# Nanobody replacements at the strand and loop surface of RlpA

The target was RlpA, a probable endolytic peptidoglycan transglycosylase from bacteria. The sequence used may represent just one domain of it.

Target sequence: MKRQLFYLWAALRWLPLMLVFTPAMEAPLVAHLTQADKPIKVWVGNASWYGPGFQGRKTANGERYDTEALTAAHPTLPFGSIVRIVNRRTGAFEVVRINDRGPYQEGREIDVSHRVARKIGLVKSGVCQVRLELLQLPPHR

The site combined strand residues (Ile40 to Trp43, and Leu134) with loop residues (His74 to Phe79, Arg101, Tyr104, Leu137 and His140). The binder was a 115-residue nanobody, numbered sequentially along its chain rather than by an antibody scheme.

Starting nanobody: QVQLQESGGGLVQAGGSLRLSCAASGSLFSSYDTTWYRQAPGKQREWVATMGKNGRTLYASSVEGRFTLSRDNAKNTVYLQMNSLKPEDTAVYYCNLEGRGVNYWGQGTQVTVSS

Here is the predicted structure of the unmutated complex.
């Protein structure tokens, strides 16, 4: 009985380690799912990024804009949509979550955070043509 | 308080058409983004199409060219015209309004497409 309890205690110690060994299911889970799944929609449009002065402002879904978050504004997609944004000239990409509305200027499809703009080479040009790949919709809760 | 009522579902042969309606009371569609979702048995709920409050539309690739959103502001109703229906379109279709930090859902309407 006591040796059996010791083995069960040791197994429970290793169970948390096994759960830690599945960090891909928690932290980068969206990236793994999106690489395995066919996109729900693929299209092309012009991307821009938030200018200075927006840090901490309330987004349309009630969050706050963070220049370092992997987020974007889209005029139509449901909030929480997961979209891969690919710079069509360079192939640089990032995966974003929709948490805001806009842009409403004709010819613009998506505004990305400053971090995303840095990653995909959009900061200097201000605008670039991207391929958008809708990978996942939010849970309905 | 917003209430949504879907209608227009039914049984149709492949290649046929249906028009779904989502009528709202208690608020105007122009204040919200309107989304149609669908769910087949044993599958996750799937995005179909969205009309932004400004009238812009966006469709899933699986339905683009076959389905069309429209809005009648006088009747406070959004329509989903579904043409060239396929058996894989069989699902319960849900209307959703989202905006101002809230979501509203209808109860759904069944669409069944037979071969």

All structures and binding effects here were computed, and only experiments could confirm them. Each trial made one or more replacements in the parent sequence, meaning the best design up to that point.

## CDR2 and its surroundings

In trial 1, grafting p.Tyr59Ala onto the starting nanobody improved its predicted grip on the target. The starting design had no reliable placement, whereas the backbone of Ala59, in CDR2, formed a hydrogen bond to the target's Lys41. Tyrosine has the same backbone groups, so removing its ring may simply have let this segment approach the strand. Ala59 was carried forward.

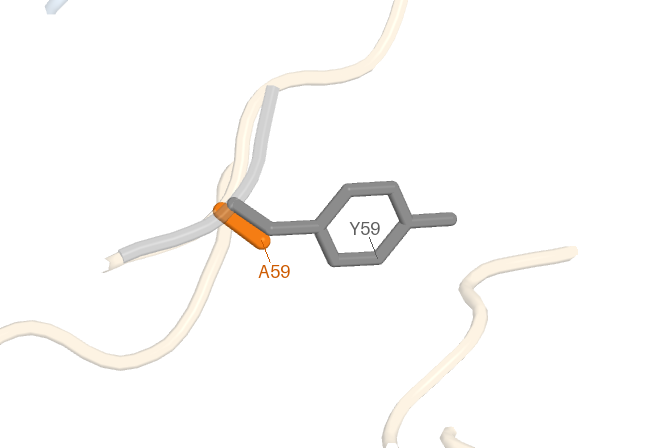
The p.Tyr59Ala replacement, with the old side chain gray and the new one orange; target residues, blue in these close-ups, are too distant to be drawn here. These views use one predicted model apiece and draw its polar contacts as dashes; the text follows the consensus of the predictions, so the two can differ.

In simulations of trial 2, the variant with p.Asn54Leu in CDR2 and p.Arg100Lys in CDR3 was predicted to bind more favorably than the parent sequence. Asn54 had only grazed the target's Tyr104, while Leu54 rested against it, a natural pairing of a hydrophobic side chain with an aromatic ring. Neither residue at position 100 held a lasting contact. Elsewhere, the binder's Arg56 gained a contact with the target's Thr76 as Leu58 lost one. Leucine was the likelier contributor, though it was not tested alone, and both replacements were kept.

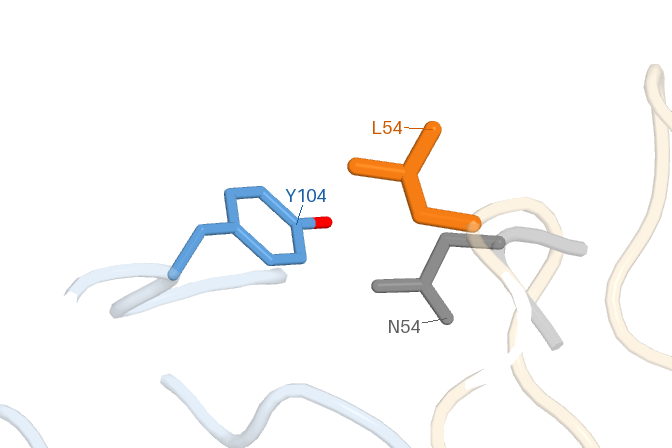
The p.Asn54Leu replacement beside the target's Tyr104.

In trial 3, p.Lys53Met in CDR2 appeared to leave predicted affinity far lower. Lys53 had no persistent partner on the target, yet the methionine variant could not be placed reliably. The contacts did not explain this, and Lys53 stayed.

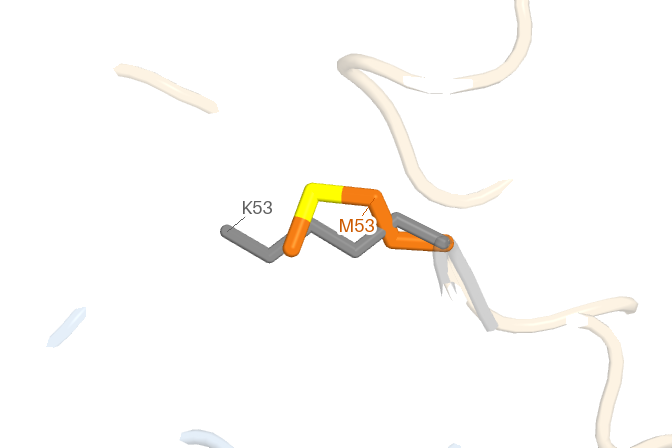
The p.Lys53Met replacement, with no target residue near enough to draw.

## The CDRs facing the target's loops

The trial 4 variant, p.Asp33Leu in CDR1, lost a great deal of predicted affinity. Asp33 had formed a salt bridge with the target's Arg101, which leucine cannot do, and the variant found no dependable binding position. This parent sequence may have relied on that charge pair, and it was retained.

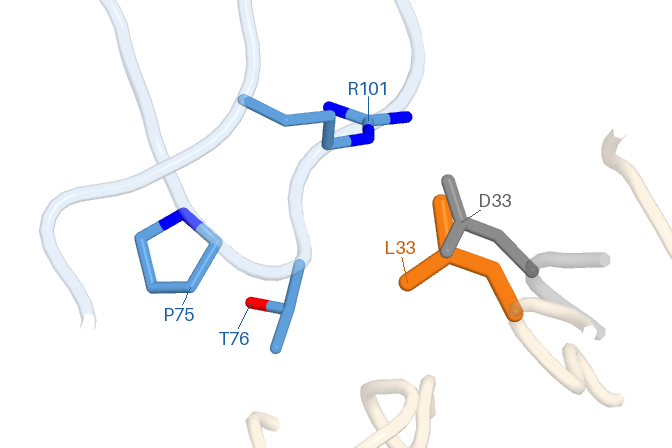
The p.Asp33Leu replacement with the target's Pro75, Thr76 and Arg101.

In trial 5, adding p.Thr50Ile, p.Leu54Tyr and p.Ala59Asn to CDR2 greatly loosened the modelled grip. In the parent sequence, Thr50 lay against the target's Thr76, Leu54 against its Tyr104, and Ala59 bonded to its Lys41. The variant's placement was too uncertain to assign contacts. Every replacement added bulk, so crowding was plausible, but none could be singled out and all were dropped.

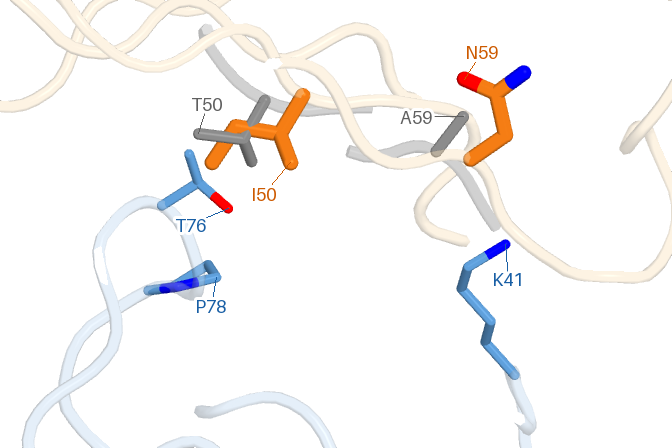
The p.Thr50Ile and p.Ala59Asn replacements with the target's Lys41, Thr76 and Pro78.

Simulations of trial 6, which paired p.Arg56Lys in CDR2 with p.Asn103Gln in CDR3, predicted more favorable binding. Like arginine, Lys56 leaned on the target's Pro75 and Thr76 and formed a salt bridge with its Glu109, but it lacked the hydrogen bond to the backbone of the target's Arg108. Gln103 did not sustain the faint contact Asn103 had made with the target's His140. These losses offered no explanation for the gain. Both replacements entered the parent sequence.

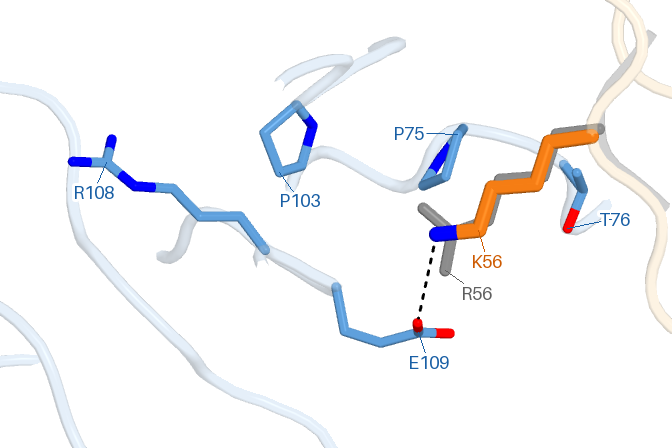
The p.Arg56Lys replacement with the target's Pro75, Thr76, Arg108 and Glu109.

Trial 7 combined p.Asp33Leu, p.Leu54Asp and p.Lys56Arg, and predicted affinity came out far lower. Leu33 touched the target's Thr76 and Arg101 without the salt bridge, and Asp54 set a charge against the target's Tyr104. Arg56 stayed on the target's Pro75 and bonded to the backbone of its Pro103 and Arg108, but lacked lysine's contacts with Thr76 and Glu109. The binder's Trp47 also left the target's Leu77. Losing both salt bridges could have been costly, but the effects were inseparable. Nothing was kept.

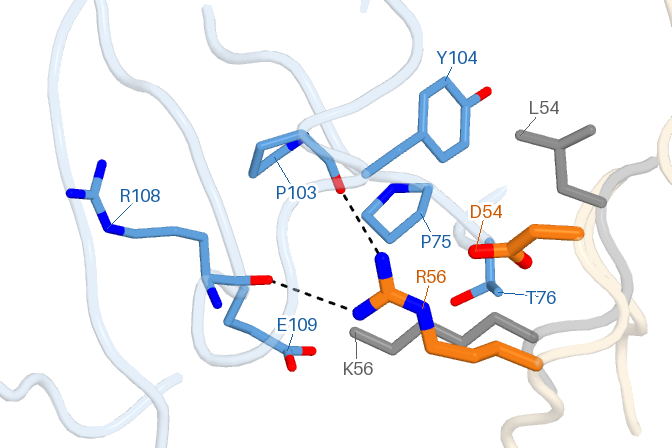
The p.Lys56Arg and p.Leu54Asp replacements with the target's Pro75, Thr76, Tyr104, Arg108 and Glu109.

The trial 8 variant, carrying p.Lys53Met and p.Leu54Asp, lost much of its computed affinity. No credible complex emerged to show whether the contact between position 54 and the target's Tyr104 survived. Met53 had been damaging alone in trial 3, so this said little about aspartate. The parent sequence stood.

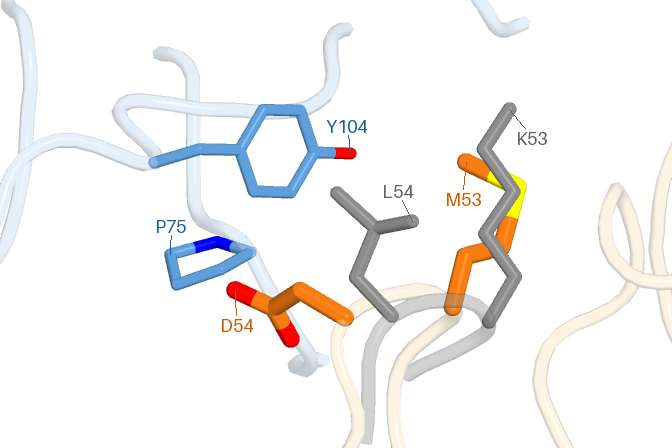
The p.Leu54Asp and p.Lys53Met variant laid onto the earlier design's pose, with the target's Pro75 and Tyr104.

## CDR2 between the target's Trp43 and Tyr104

In trial 9, introducing p.Thr50Ser, p.Lys56Gly and p.Leu58Ile tightened the predicted grip. Ser50 only brushed the target's Thr76 and Pro78, where threonine had sat against Thr76. Gly56 gave up the contact with the target's Pro75 and the salt bridge to its Glu109, and merely skimmed Thr76. Ile58 kept leucine's contacts with the target's Lys41, Trp43 and Leu77 and added Thr76. Smaller neighbors may have let the branched isoleucine settle into this largely nonpolar patch. All three were carried forward.

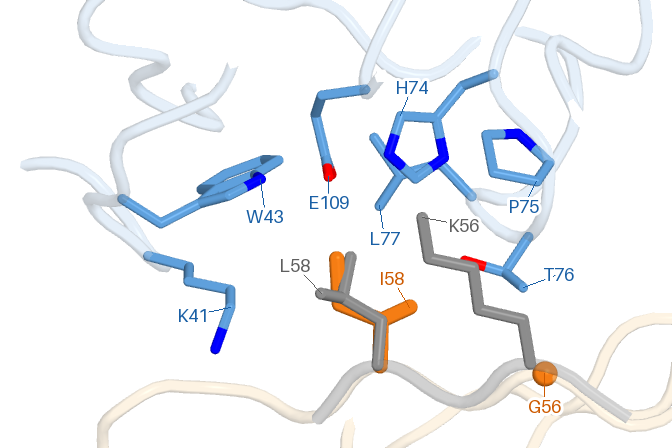
The p.Leu58Ile and p.Lys56Gly replacements with the target's Lys41, Trp43, Thr76, Leu77 and Glu109.

In trial 10, the p.Gly52Asn variant was computed to bind far less favorably than the parent sequence. Gly52 had lightly met the target's Pro75 and Thr76. Asn52 pressed against both and hydrogen-bonded to the Pro75 backbone, but the binder's framework Trp105 lost the target's His140. The added side chain may have tilted the nanobody, gaining local contact at the expense of the wider fit. Glycine stayed.

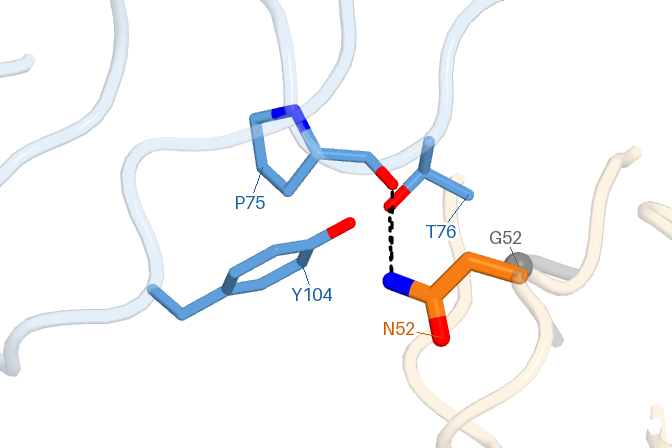
The p.Gly52Asn replacement with the target's Pro75, Thr76 and Tyr104.

In trial 11, p.Ile58Lys with p.Gln103Ser seemed to leave predicted affinity much lower. Ile58 had filled the patch around the target's Trp43, whereas Gln103 had just reached its His140. The variant had no trustworthy placement. A positive charge among nonpolar groups and beside the target's Lys41 was the likelier problem, though it was not isolated. Both replacements were discarded.

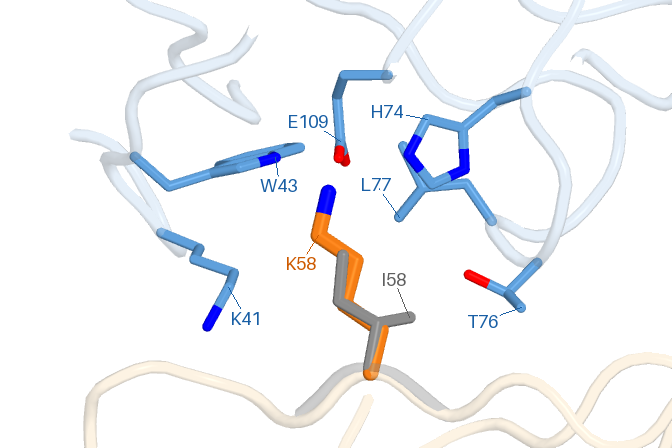
The p.Ile58Lys replacement laid onto the earlier design's pose, with the target's Lys41, Trp43, Thr76 and Leu77.

The trial 12 variant, with p.Leu54Asn and p.Ile58Leu, lost predicted affinity. Asn54 still lay against the target's Tyr104, but with a more polar surface. Leu58 kept the target's Lys41, Trp43 and Leu77 and lost its Thr76, while the binder's Trp47 gained contact with Lys41. The result supported keeping Leu54 and Ile58 together, without showing which mattered more.

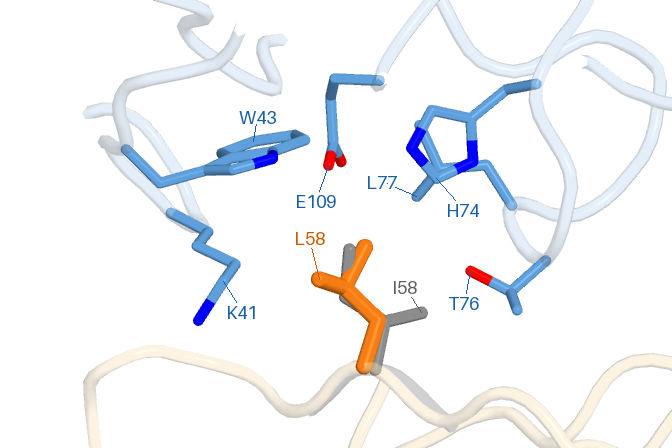
The p.Ile58Leu replacement with the target's Lys41, Trp43, Thr76 and Leu77.

In trial 13, grafting p.Gly56Tyr onto the parent sequence sharply loosened its modelled grip. Glycine had sat lightly beside the target's Thr76, and the tyrosine variant found no convincing position. Arginine and lysine had fitted here in earlier designs, so a rigid ring may have been harder to accommodate than a flexible chain. Gly56 remained.

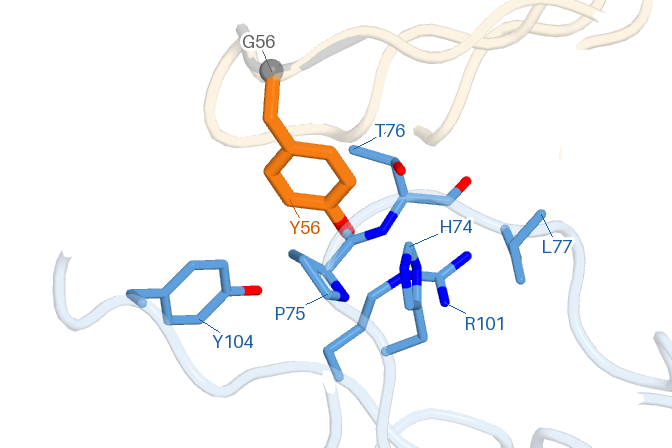
The p.Gly56Tyr replacement laid onto the earlier design's pose, with the target's Pro75, Thr76 and Tyr104.

## CDR1 beside the target's Arg101

In simulations of trial 14, the p.Asp33Leu variant was predicted to bind more favorably than the parent sequence. Leu33 exchanged the salt bridge with the target's Arg101 for packing against its Thr76 and Pro78. Meanwhile, Glu98 in the binder's CDR3 took up a salt bridge with Arg101 and a hydrogen bond to the backbone of the target's Phe79.

The same replacement had fared very poorly in trial 4 and, with others, in trial 7. Both preceded the changes to Ser50, Gly56 and Ile58, which may have allowed a fit in which Glu98 could take over from aspartate. Leu33 was kept.

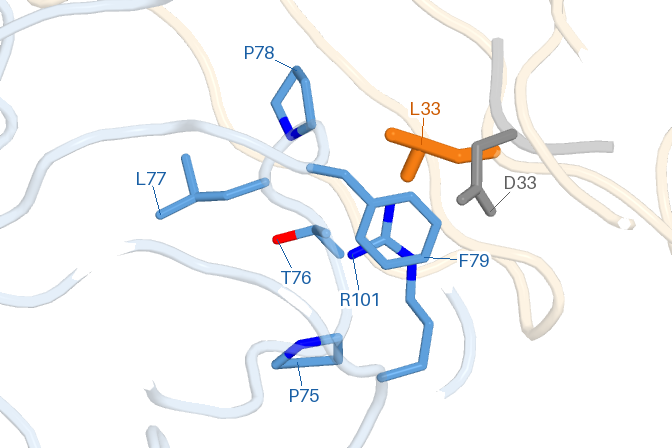
The p.Asp33Leu replacement with the target's Thr76, Pro78, Phe79 and Arg101.

In trial 15, p.Leu33Arg appeared to leave computed affinity far lower. Leucine had nestled against the target's Thr76 and Pro78, and the arginine variant could not be positioned with any certainty. A long, positive side chain near the target's Arg101 probably brought repulsion or crowding. Leu33 stayed.

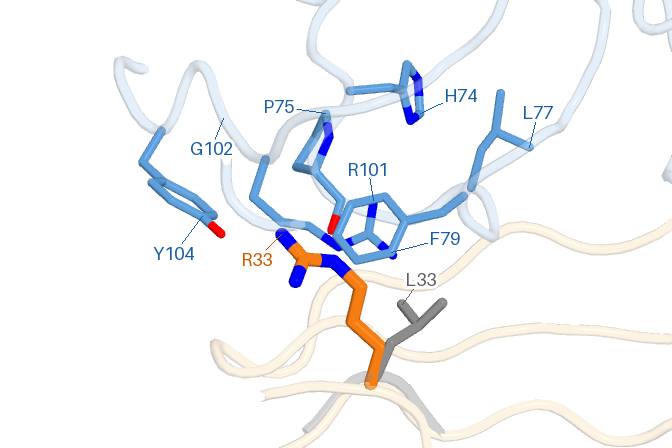
The p.Leu33Arg replacement laid onto the earlier design's pose, with the target's Pro75, Phe79 and Arg101.

## The assembled interface

The best design came from trial 14. It was predicted to bind far better than the start, with a confidently modelled interface. Relative to the start, it carried p.Asp33Leu, p.Thr50Ser, p.Asn54Leu, p.Arg56Gly, p.Leu58Ile, p.Tyr59Ala, p.Arg100Lys and p.Asn103Gln.

Final nanobody: QVQLQESGGGLVQAGGSLRLSCAASGSLFSSYLTTWYRQAPGKQREWVASMGKLGGTIAASSVEGRFTLSRDNAKNTVYLQMNSLKPEDTAVYYCNLEGKGVQYWGQGTQVTVSS

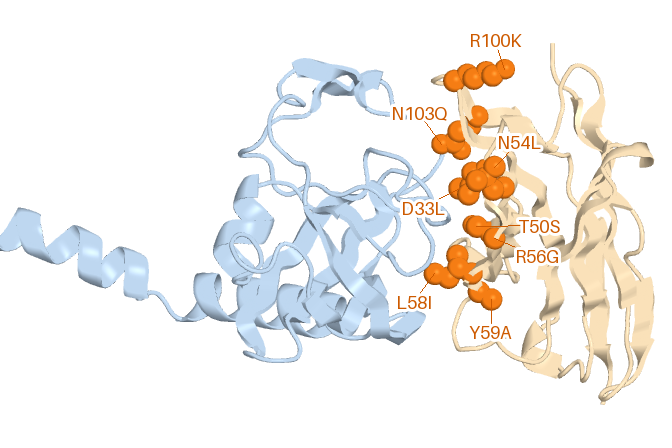
The whole final complex, with the target pale blue, the binder pale orange and side chains differing from the start as orange spheres.

## What the target wants from a binder

The predictions favored aliphatic side chains at three binder positions: Leu33 against the target's Thr76 and Pro78, Leu54 against its Tyr104, and Ile58 among its Lys41, Trp43, Thr76 and Leu77. Framework aromatics extended this surface, although they were never varied. The binder's Trp47 met the target's Ile40, Leu77, Leu134 and Leu137, while Tyr37 and Trp105 met its His140.

The favored designs also supplied an acidic partner for the target's Arg101, first Asp33 and later Glu98, and leucine at position 33 helped only when Glu98 filled that role. Along the target's strand, the binder's Ala59 backbone and Glu64 carboxylate engaged Lys41, and its Ser61 hydrogen-bonded to the backbone of Ile40.

The models preferred small residues at binder positions 50, 52, 56 and 59, with direct evidence for the last three, and favored keeping Lys53 for reasons the contacts did not reveal. They argued against arginine at 33, asparagine at 52, methionine at 53 and tyrosine at 56. Evidence against charges at 54 and 58 was weaker, since it came only from combined replacements.